# Side-Chain Chemistry at a Minibinder Interface on a Cytochrome c Domain

The target is a cytochrome c domain-containing protein from Alphaproteobacteria, and the binder is a 68-residue minibinder.

Target sequence: MPQMDPARGRALFASKGCVVCHSVNGIGGEDAPALDASSMPPMMNPFEFAAKMWRGAEAMVALQREELGEPIELTGQELADIIAFVHSHKEQTIFSIADVPERMKKLMDHSSTGEHHYGVKD

Starting binder sequence: MDKEVIFKILIDFLRLFYNYFKENGDDDDSEDYDFFREQFRKFYKEMFGYDIDSEDEVDRMMKLLLTR

Modelled complex:
């Protein structure tokens, strides 16, 4: 298996904006499924994760355009590192709001109050 | 196309594994290579809707899609 670095994945999850839509241990957005390691298979299959990503790709890109303004760009290595983070109990224990860039925190707050201009209904 | 961004990322992801197994595995007899070939066949069906019938054709499509 090529190298998959969960520590790099932790940083990328936040800096690329995955955290705006996905939460990990309660940190992140709520518009996409949570990616807690506790809900992942105990034996990581990166191709099963990638297949789920493909099956949801249209919805995910639509959310990225709506909440980030543009689709997220990743290399194959960056995706591999993020997949390792998603399966890493250790790195998810370390993951905190301090990892999230201020720009992404603001986007998480805007998403929570609703981009539909009426928020949580007034 | 909205899915094109994800398609390009996933192809680059598959290339990472293909190049790794090509450099570090035995050819057709490697268990890791056989596992990857099966994963690629599944992805091909997911992406294009066609289930490749033979390992030789799977290998041909991997070379076509993943060596660039």
């Amino acid at each position: 298996m090529p190298q998959m670095d969960p520590a790099r994945g932790r940083a990328l999850f936040a800096s690329k904006g995955c955290v705006v839509c996905h939460s990990v241990n309660g940190i992140g957005g709520e518009d996409a499924p949570a990616l807690d390691a506790s809900s992942m298979p105990p034996m990581m299959n990166p191709f099963e994760f990638a297949a789920k990503m493909w099956r949801g790709a249209e919805a995910m890109v639509a959310l990225q355009r709506e909440e980030l303004g543009e689709p997220i760009e990743l290399t194959g290595q960056e995706l591999a590192d993020i997949i390792a983070f998603v399966h890493s109990h250790k790195e998810q224990t370390i993951f905190s709001i301090a990892d999230v860039p201020e720009r992404m925190k603001k986007l998480m707050d805007h998403s929570s109050t609703g981009e539909h201009h009426y928020g949580v209904k007034d | 196309m909205d899915k094109e961004v994800i398609f390009k990322i996933l192809i680059d992801f598959l290339r990472l594994f293909y190049n790794y197994f090509k450099e570090n595995g035995d050819d057709d007899d490697s268990e890791d290579y056989d596992f990857f070939r099966e994963q690629f066949r599944k992805f091909y069906k997911e992406m294009f809707g066609y289930d490749i019938d033979s390992e030789d054709e799977v290998d041909r499509m991997m070379k076509l899609l993943l060596t660039r």

Every structure, contact and verdict on binding below is computed; none is measured.

## Helix 1, from Trp54 to the target's N-terminus

The first step makes four mutations in the starting design: K3R, I6G, L14F and Q39I. What they do together, basically, is reduce predicted binding by a wide margin, so the starting design remains the incumbent. Binder Ile6 sits on helix 1 against the target's Met53, Ala57, Met60 and Val61; Gly6 keeps only a marginal contact with Trp54. Arg3 and Ile39 hold their old contacts, while Phe14 loses Phe47. Glycine has no side chain to fill a hydrophobic site, which probably contributes, though the four mutations are not separated.

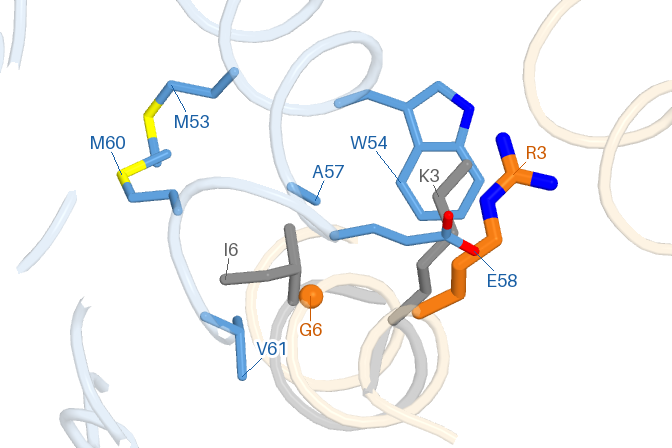
Close-up of I6G and K3R near the target's Trp54, Ala57 and Val61, with old side chains gray, new ones orange and target residues blue. Each close-up shows one of several predicted models, with close polar atoms joined by dashes; only those that persist from model to model count as bonds in the text.

The next step pairs F7W with F17L. The pair is expected to weaken binding, and the incumbent stays. Trp7 still packs against the target's Trp54, as Phe7 does. Phe17 covers the target's Met1, Pro2, Pro46 and Phe47, whereas Leu17 reaches only Pro2 and Phe47. The smaller side chain plausibly leaves part of this surface uncovered, but the step cannot assign the loss to either mutation.

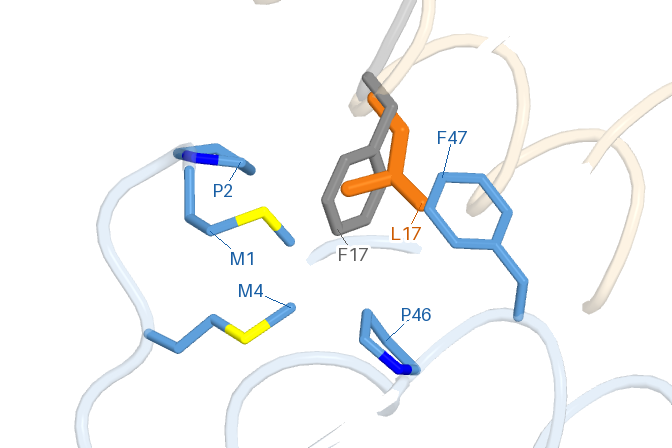
Close-up of F17L beside the target's Met1, Pro2, Met4, Pro46 and Phe47.

Y20R and F36Y come next, again on the starting design. The short version for the pair: likely worse binding, so neither is kept. Arg20 retains Tyr20's contacts with the target's Met1 and Pro2, including the side-chain hydrogen bond to the Met1 backbone. Tyr36 still packs on Phe47, although binder Phe13 loses its own contact there. These contacts do little to explain the result; losing the aromatic ring at position 20 may matter.

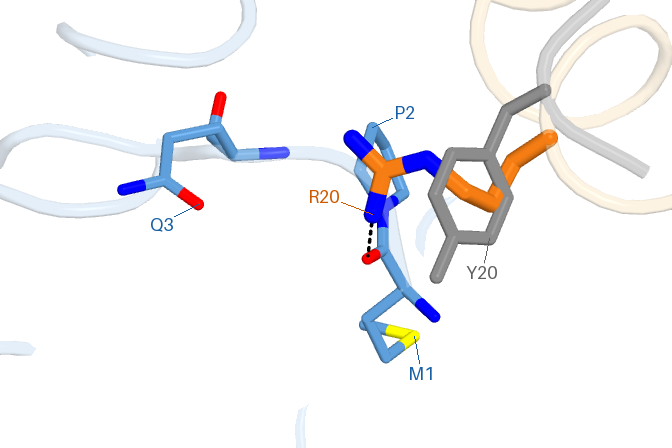
Close-up of Y20R beside the target's Met1, Pro2 and Gln3.

L16F and Y20L are then tried together. What they do, basically, is reduce binding, according to the prediction, and the incumbent is unchanged. Phe16 trades Leu16's contact with the target's Pro2 for Gln3, Gly76 and Ala80, keeping Gln77. Leu20 gives up Met1 and Pro2 for Gln3, and its side chain cannot form Tyr20's hydrogen bond. That lost polar contact may outweigh the added packing at position 16.

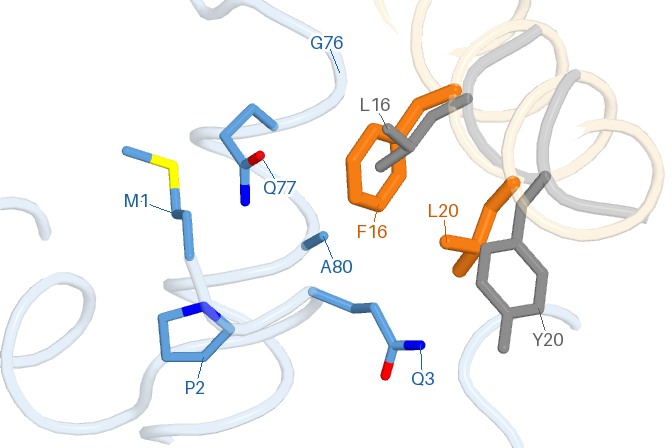
Close-up of L16F and Y20L near the target's Met1, Pro2, Gln3, Gly76, Gln77 and Ala80.

## Both helices around Phe47 and Arg55

Four mutations follow: F7L, F17V, Q39F and E46V. Together they are expected to weaken binding, and all are dropped. On helix 2, binder Glu46 makes a salt bridge with the target's Arg55 and a backbone hydrogen bond to Trp54; Val46 keeps neither and only packs on Trp54. Val17 loses Pro46, while Phe39 adds Ala51 to its Phe47 contact. The missing polar contacts at position 46 are a reasonable suspect, not an isolated cause.

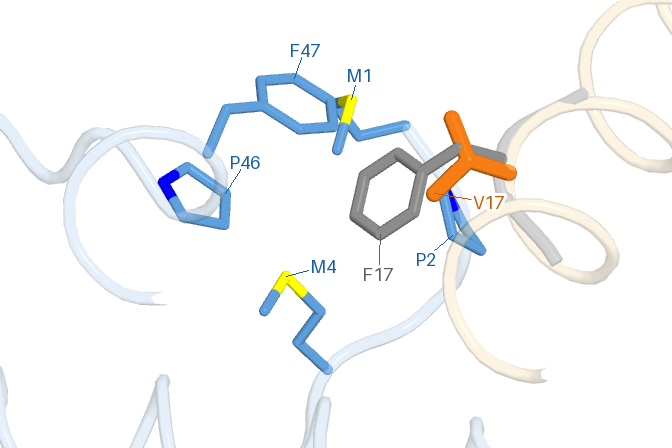
Close-up of F17V beside the target's Met1, Pro2, Met4, Pro46 and Phe47.

F7L returns in the next step, now with E46D. The short version for the pair: likely no change, and the incumbent is retained. Leu7 still packs on the target's Trp54. Asp46 loses some packing on Arg55 but keeps both the salt bridge and the backbone hydrogen bond to Trp54. Keeping the negative charge beside Arg55 probably helps this pair break even.

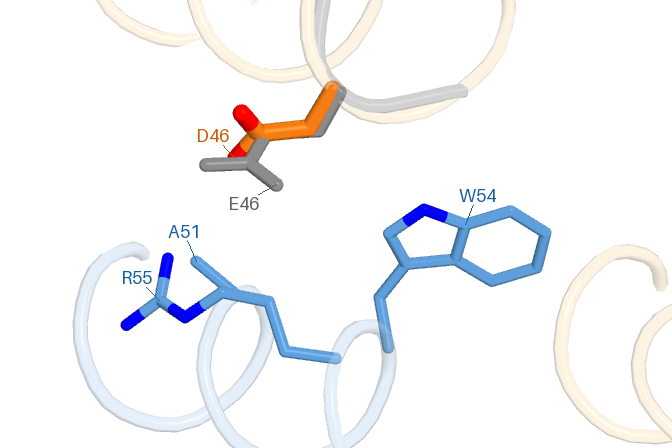
Close-up of E46D beside the target's Ala51, Trp54 and Arg55.

The next pair is D12S and Q39A. What it does, basically, is reduce predicted binding, so the incumbent holds. Ser12 still hydrogen-bonds to the backbone of the target's Gly76, but no longer packs against it as Asp12 does. Ala39 still meets Phe47. The contact changes look small for the outcome; both new side chains are shorter, which may loosen the fit.

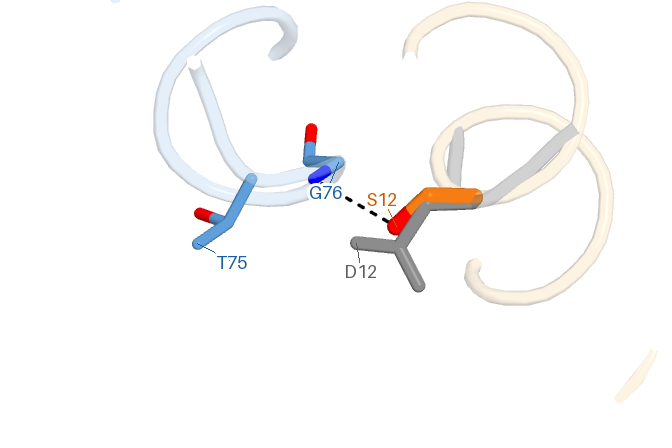
Close-up of D12S beside the target's Thr75 and Gly76.

I9V and L16A are tested next. The pair is expected to weaken binding and is not carried forward. Val9 keeps Ile9's contacts with the target's Leu74 and Leu79. Ala16, by contrast, loses Gln77 and only grazes Pro2. Alanine is probably too short to cover the surface that Leu16 reaches, although I9V is not tested alone.

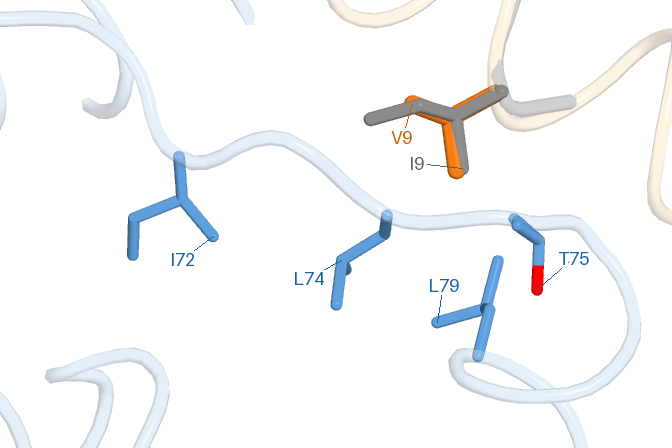
Close-up of I9V near the target's Ile72, Leu74, Thr75 and Leu79.

L14N now accompanies F36Y. The short version for the two: likely no change, so the starting design is still the incumbent. Asn14 has only a faint contact with the target's Phe47, where Leu14 packs properly, and Tyr36 packs there as Phe36 does. Binder Phe43 also loses Ala50 and Ala51. The contacts alone would suggest a loss, and they do not explain why none is predicted.

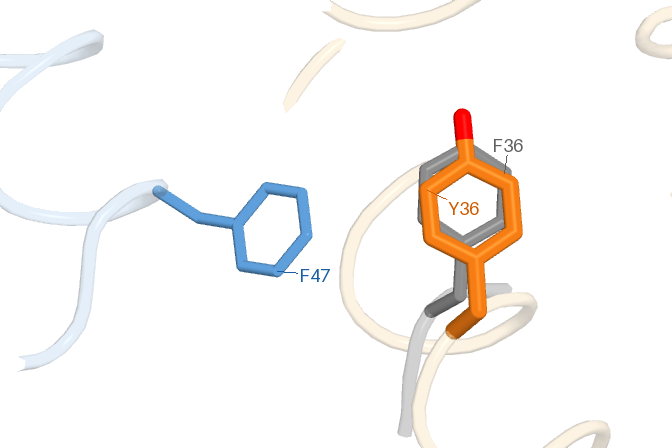
Close-up of F36Y beside the target's Phe47.

The following step combines D2M, F17V, F36L and Q39W. What the set does, basically, is reduce binding in the prediction, and the incumbent stands. Met2 still packs on the target's Val61 but loses Asp2's salt bridge with Arg65. Val17 keeps Pro2 and Pro46 and loses Met1 and Phe47. Trp39 gains Asn45 and Pro46, and Leu36 keeps Phe47. Extra packing at position 39 apparently does not repay losses such as the uncharged Met2 beside Arg65.

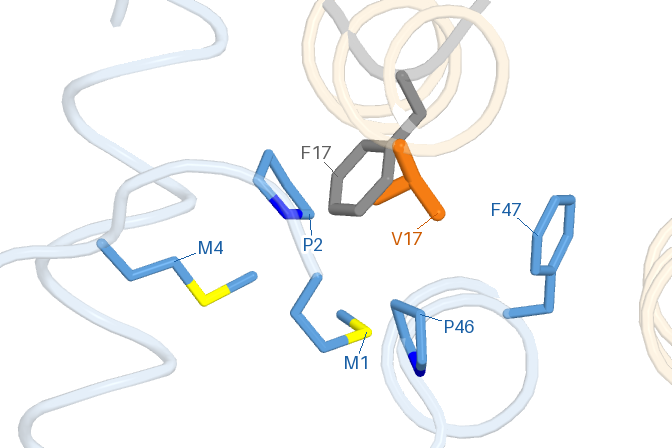
Close-up of F17V, tried here with other partners, beside the target's Met1, Pro2, Met4, Pro46 and Phe47.

## The Arg65 end and the target's loops

D2N and L16Y are introduced together. They are expected to improve binding, and both are carried forward in a new incumbent. Asn2 replaces the salt bridge to the target's Arg65 with a hydrogen bond and adds packing on Glu58. Tyr16 keeps Pro2 and Gln77, gains Gly76 and Ala80, and hydrogen-bonds to the Gln3 backbone. Tyrosine's combination of a large ring and a polar hydroxyl plausibly suits this mixed surface, but the gain belongs to the pair.

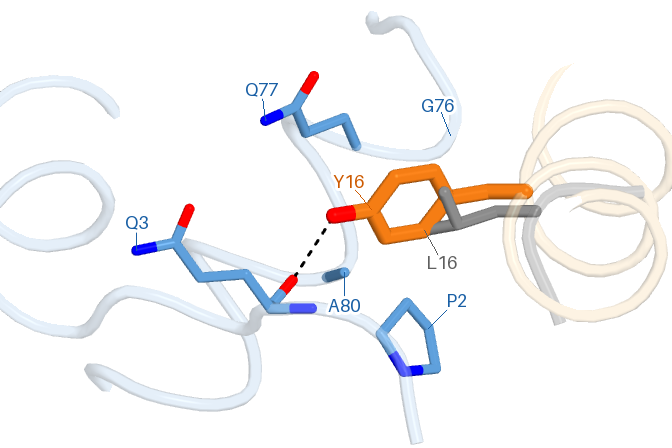
Close-up of L16Y beside the target's Pro2, Gln3, Gly76, Gln77 and Ala80.

From this incumbent, N2K is tried with F7I. The short version for the pair: likely worse binding, and Asn2 and Phe7 stay. Ile7 still packs on the target's Trp54. Lys2 loses Glu58 and the hydrogen bond to Arg65, and only skims Val61. A positive charge near Arg65 is probably unfavorable, though F7I shares the step.

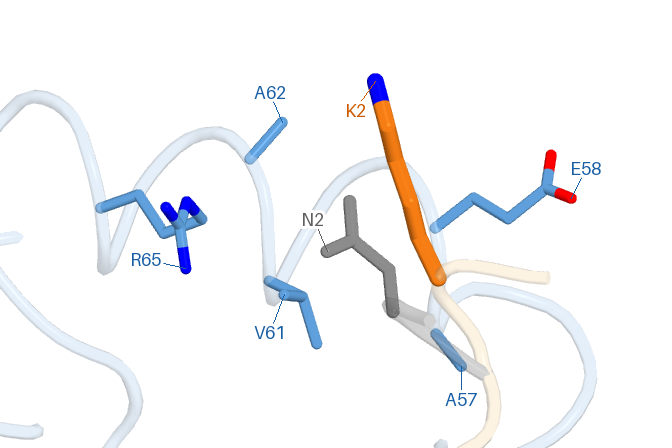
Close-up of N2K near the target's Ala57, Glu58, Val61, Ala62 and Arg65.

I9V, D12T, Y20M and M47I are combined next. What they do, basically, is reduce predicted binding by a large amount, and the incumbent is untouched. Val9 loses the target's Leu79; Thr12 loses the Gly76 hydrogen bond and touches Thr75 instead; Met20 loses both Met1 and Pro2. Ile47 keeps Trp54. The disappearance of two side-chain hydrogen bonds is a likely part of the damage, with no single mutation identified.

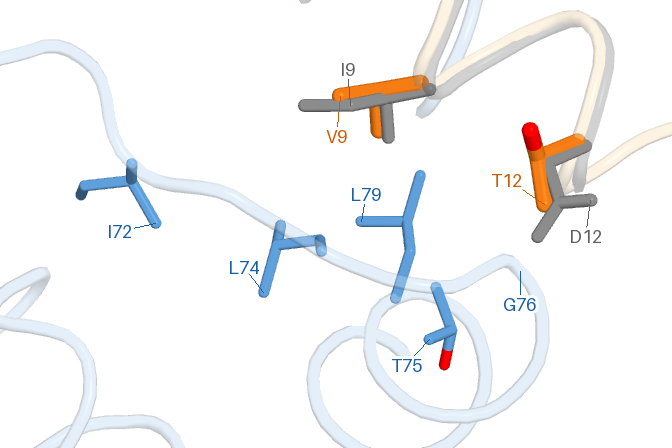
Close-up of I9V and D12T near the target's Ile72, Leu74, Thr75, Gly76 and Leu79.

The next set is V5F, L14M, D32I and Q39A. Together these are expected to weaken binding severely, so none is adopted. Phe5 keeps the target's Pro71 but exchanges Val61 for Ile72 and Glu73. Met14 holds Phe47, Ile32 loses Met1, and Ala39 loses the incumbent Gln39's hydrogen bond to Asn45. The bulk of Phe5 may fit poorly where valine sits, but the other changes are confounded with it.

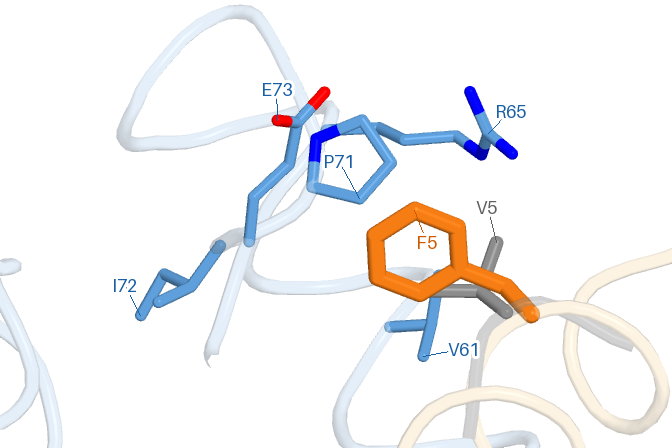
Close-up of V5F near the target's Val61, Arg65, Pro71, Ile72 and Glu73.

V5E, I6V, F13V and D32F follow. The short version for the set: likely much worse binding, and the incumbent remains. Val5, Ile6 and Phe13 normally cover a broad hydrophobic stretch of the target, including Val61, Met60, Phe47 and Leu79. With all four mutations, the model no longer places the binder reliably, so the new contacts cannot be read. A charged Glu5 at a greasy contact is one plausible contributor.

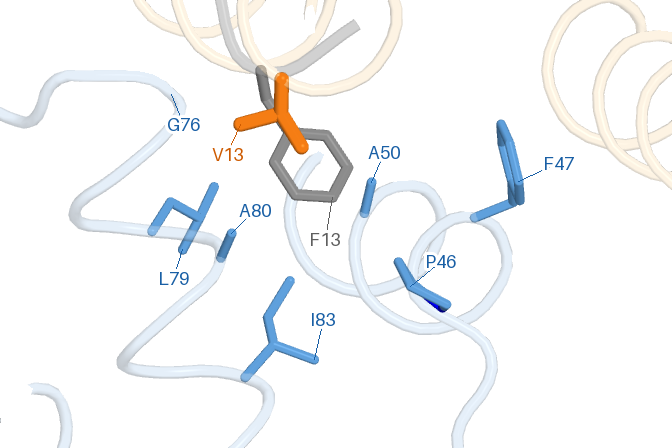
Close-up of F13V near the target's Pro46, Phe47, Ala50, Gly76, Leu79, Ala80 and Ile83.

## Helix 2 beside Trp54, and helix 1 near Gly76

Q39N, F43L, E46L and F48L are made together. What they do, basically, is boost predicted binding, and all four enter the new incumbent. Leu46 gives up the salt bridge to the target's Arg55 but keeps the backbone hydrogen bond to Trp54 and packs on Ala51, Trp54 and Arg55. Leu43 adds Phe47 to its contacts with Ala50 and Ala51. Asn39 preserves Gln39's contacts, and position 48 touches nothing before or after. Leucine's hydrophobic reach at position 46 probably compensates for the lost charge, though credit stays with the set.

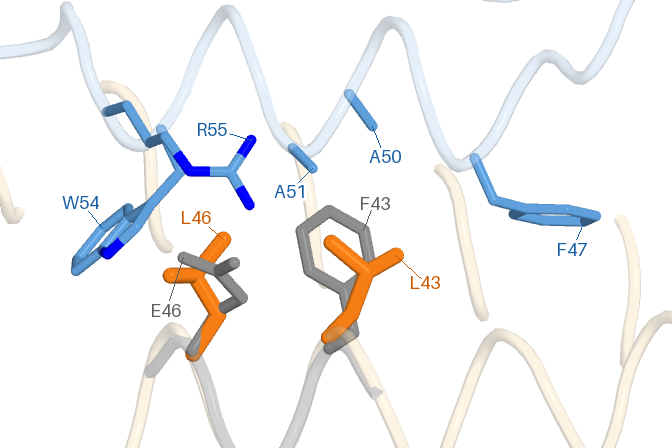
Close-up of F43L and E46L beside the target's Phe47, Ala50, Ala51, Trp54 and Arg55.

K3R and Y16V are tried on this design. The pair is expected to leave binding as is, so Lys3 and Tyr16 remain. Arg3 keeps the target's Trp54 but loses Glu58. Val16 loses Ala80 and the hydrogen bond to the Gln3 backbone, while holding Pro2, Gly76 and Gln77. Valine is still hydrophobic, and may cover enough of this surface to avoid a penalty.

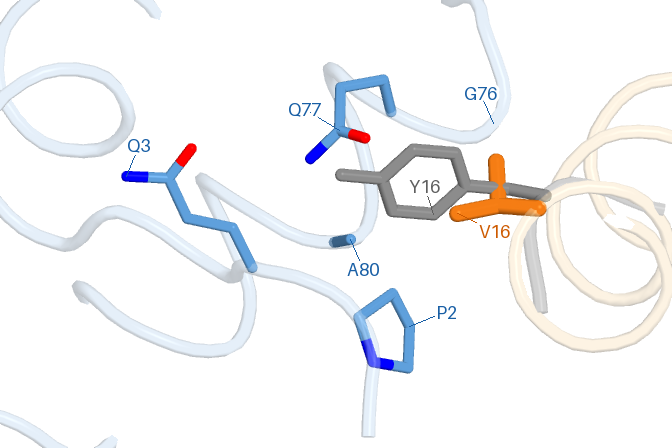
Close-up of Y16V beside the target's Pro2, Gln3, Gly76, Gln77 and Ala80.

F13L is then paired with D32E. The short version for the two: likely no change, and the incumbent is kept. Leu13 retains the target's Gly76, Leu79 and Ala80 but loses Pro46, Phe47, Ala50 and Ile83. Glu32 still packs on Met1 and adds a side-chain hydrogen bond to its backbone. That new polar contact may offset some of the lost packing.

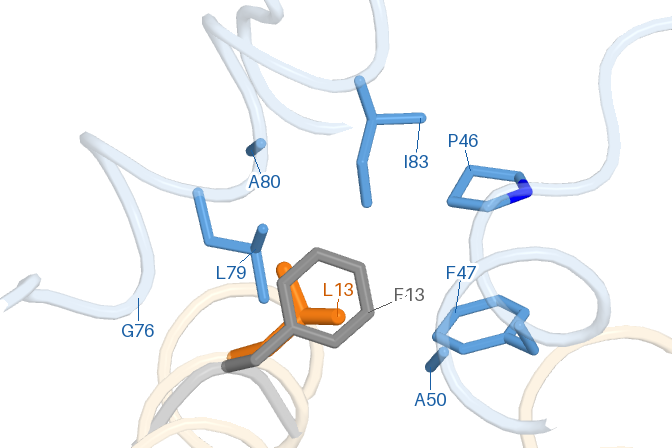
Close-up of F13L near the target's Pro46, Phe47, Ala50, Gly76, Leu79, Ala80 and Ile83.

## The final design

The best design is the incumbent that carries D2N, L16Y, Q39N, F43L, E46L and F48L. It is predicted to bind far better than the starting design, with a confidently modelled interface.

Final binder sequence: MNKEVIFKILIDFLRYFYNYFKENGDDDDSEDYDFFRENFRKLYKLMLGYDIDSEDEVDRMMKLLLTR

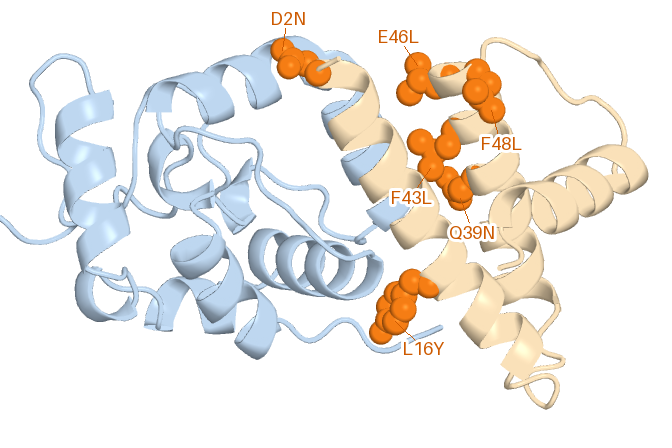
The whole final complex, with the target pale blue, the binder pale orange and side chains that differ from the start shown as orange spheres.

## What this target wants from a binder

The predictions favor a hydrophobic face on helix 1, with Val5, Ile6, Ile9, Leu10 and Phe13 covering the target from Pro71 and Val61 across to Phe47 and Leu79. Glycine at position 6, and phenylalanine or glutamate at position 5, appear only in steps with large predicted losses, so they are best avoided, though never tested alone. Position 7 needs a hydrophobic side chain against Trp54, and its exact identity is unsettled. Position 13 may tolerate leucine.

Around the target's N-terminus, a broad Phe17 and a Tyr20 that can hydrogen-bond are the safer choices: every replacement tried at either position falls in a losing step. Position 16 favors tyrosine and may accept valine, while alanine looks too small. Near Gly76, Asp12 is preferred to serine or threonine. Beside Arg65, Asn2 is favored, and lysine is a poor prospect.

On helix 2, the predictions favor leucine at positions 43 and 46, facing Ala51 and Trp54, with asparagine at position 39 beside Asn45 and Phe47. At position 46, either an acid that pairs with Arg55 or a leucine that packs well seems workable; valine, which provides less of both, does not look promising. Because nearly all these mutations were tested in company, each preference is a lead to test singly, not a settled rule.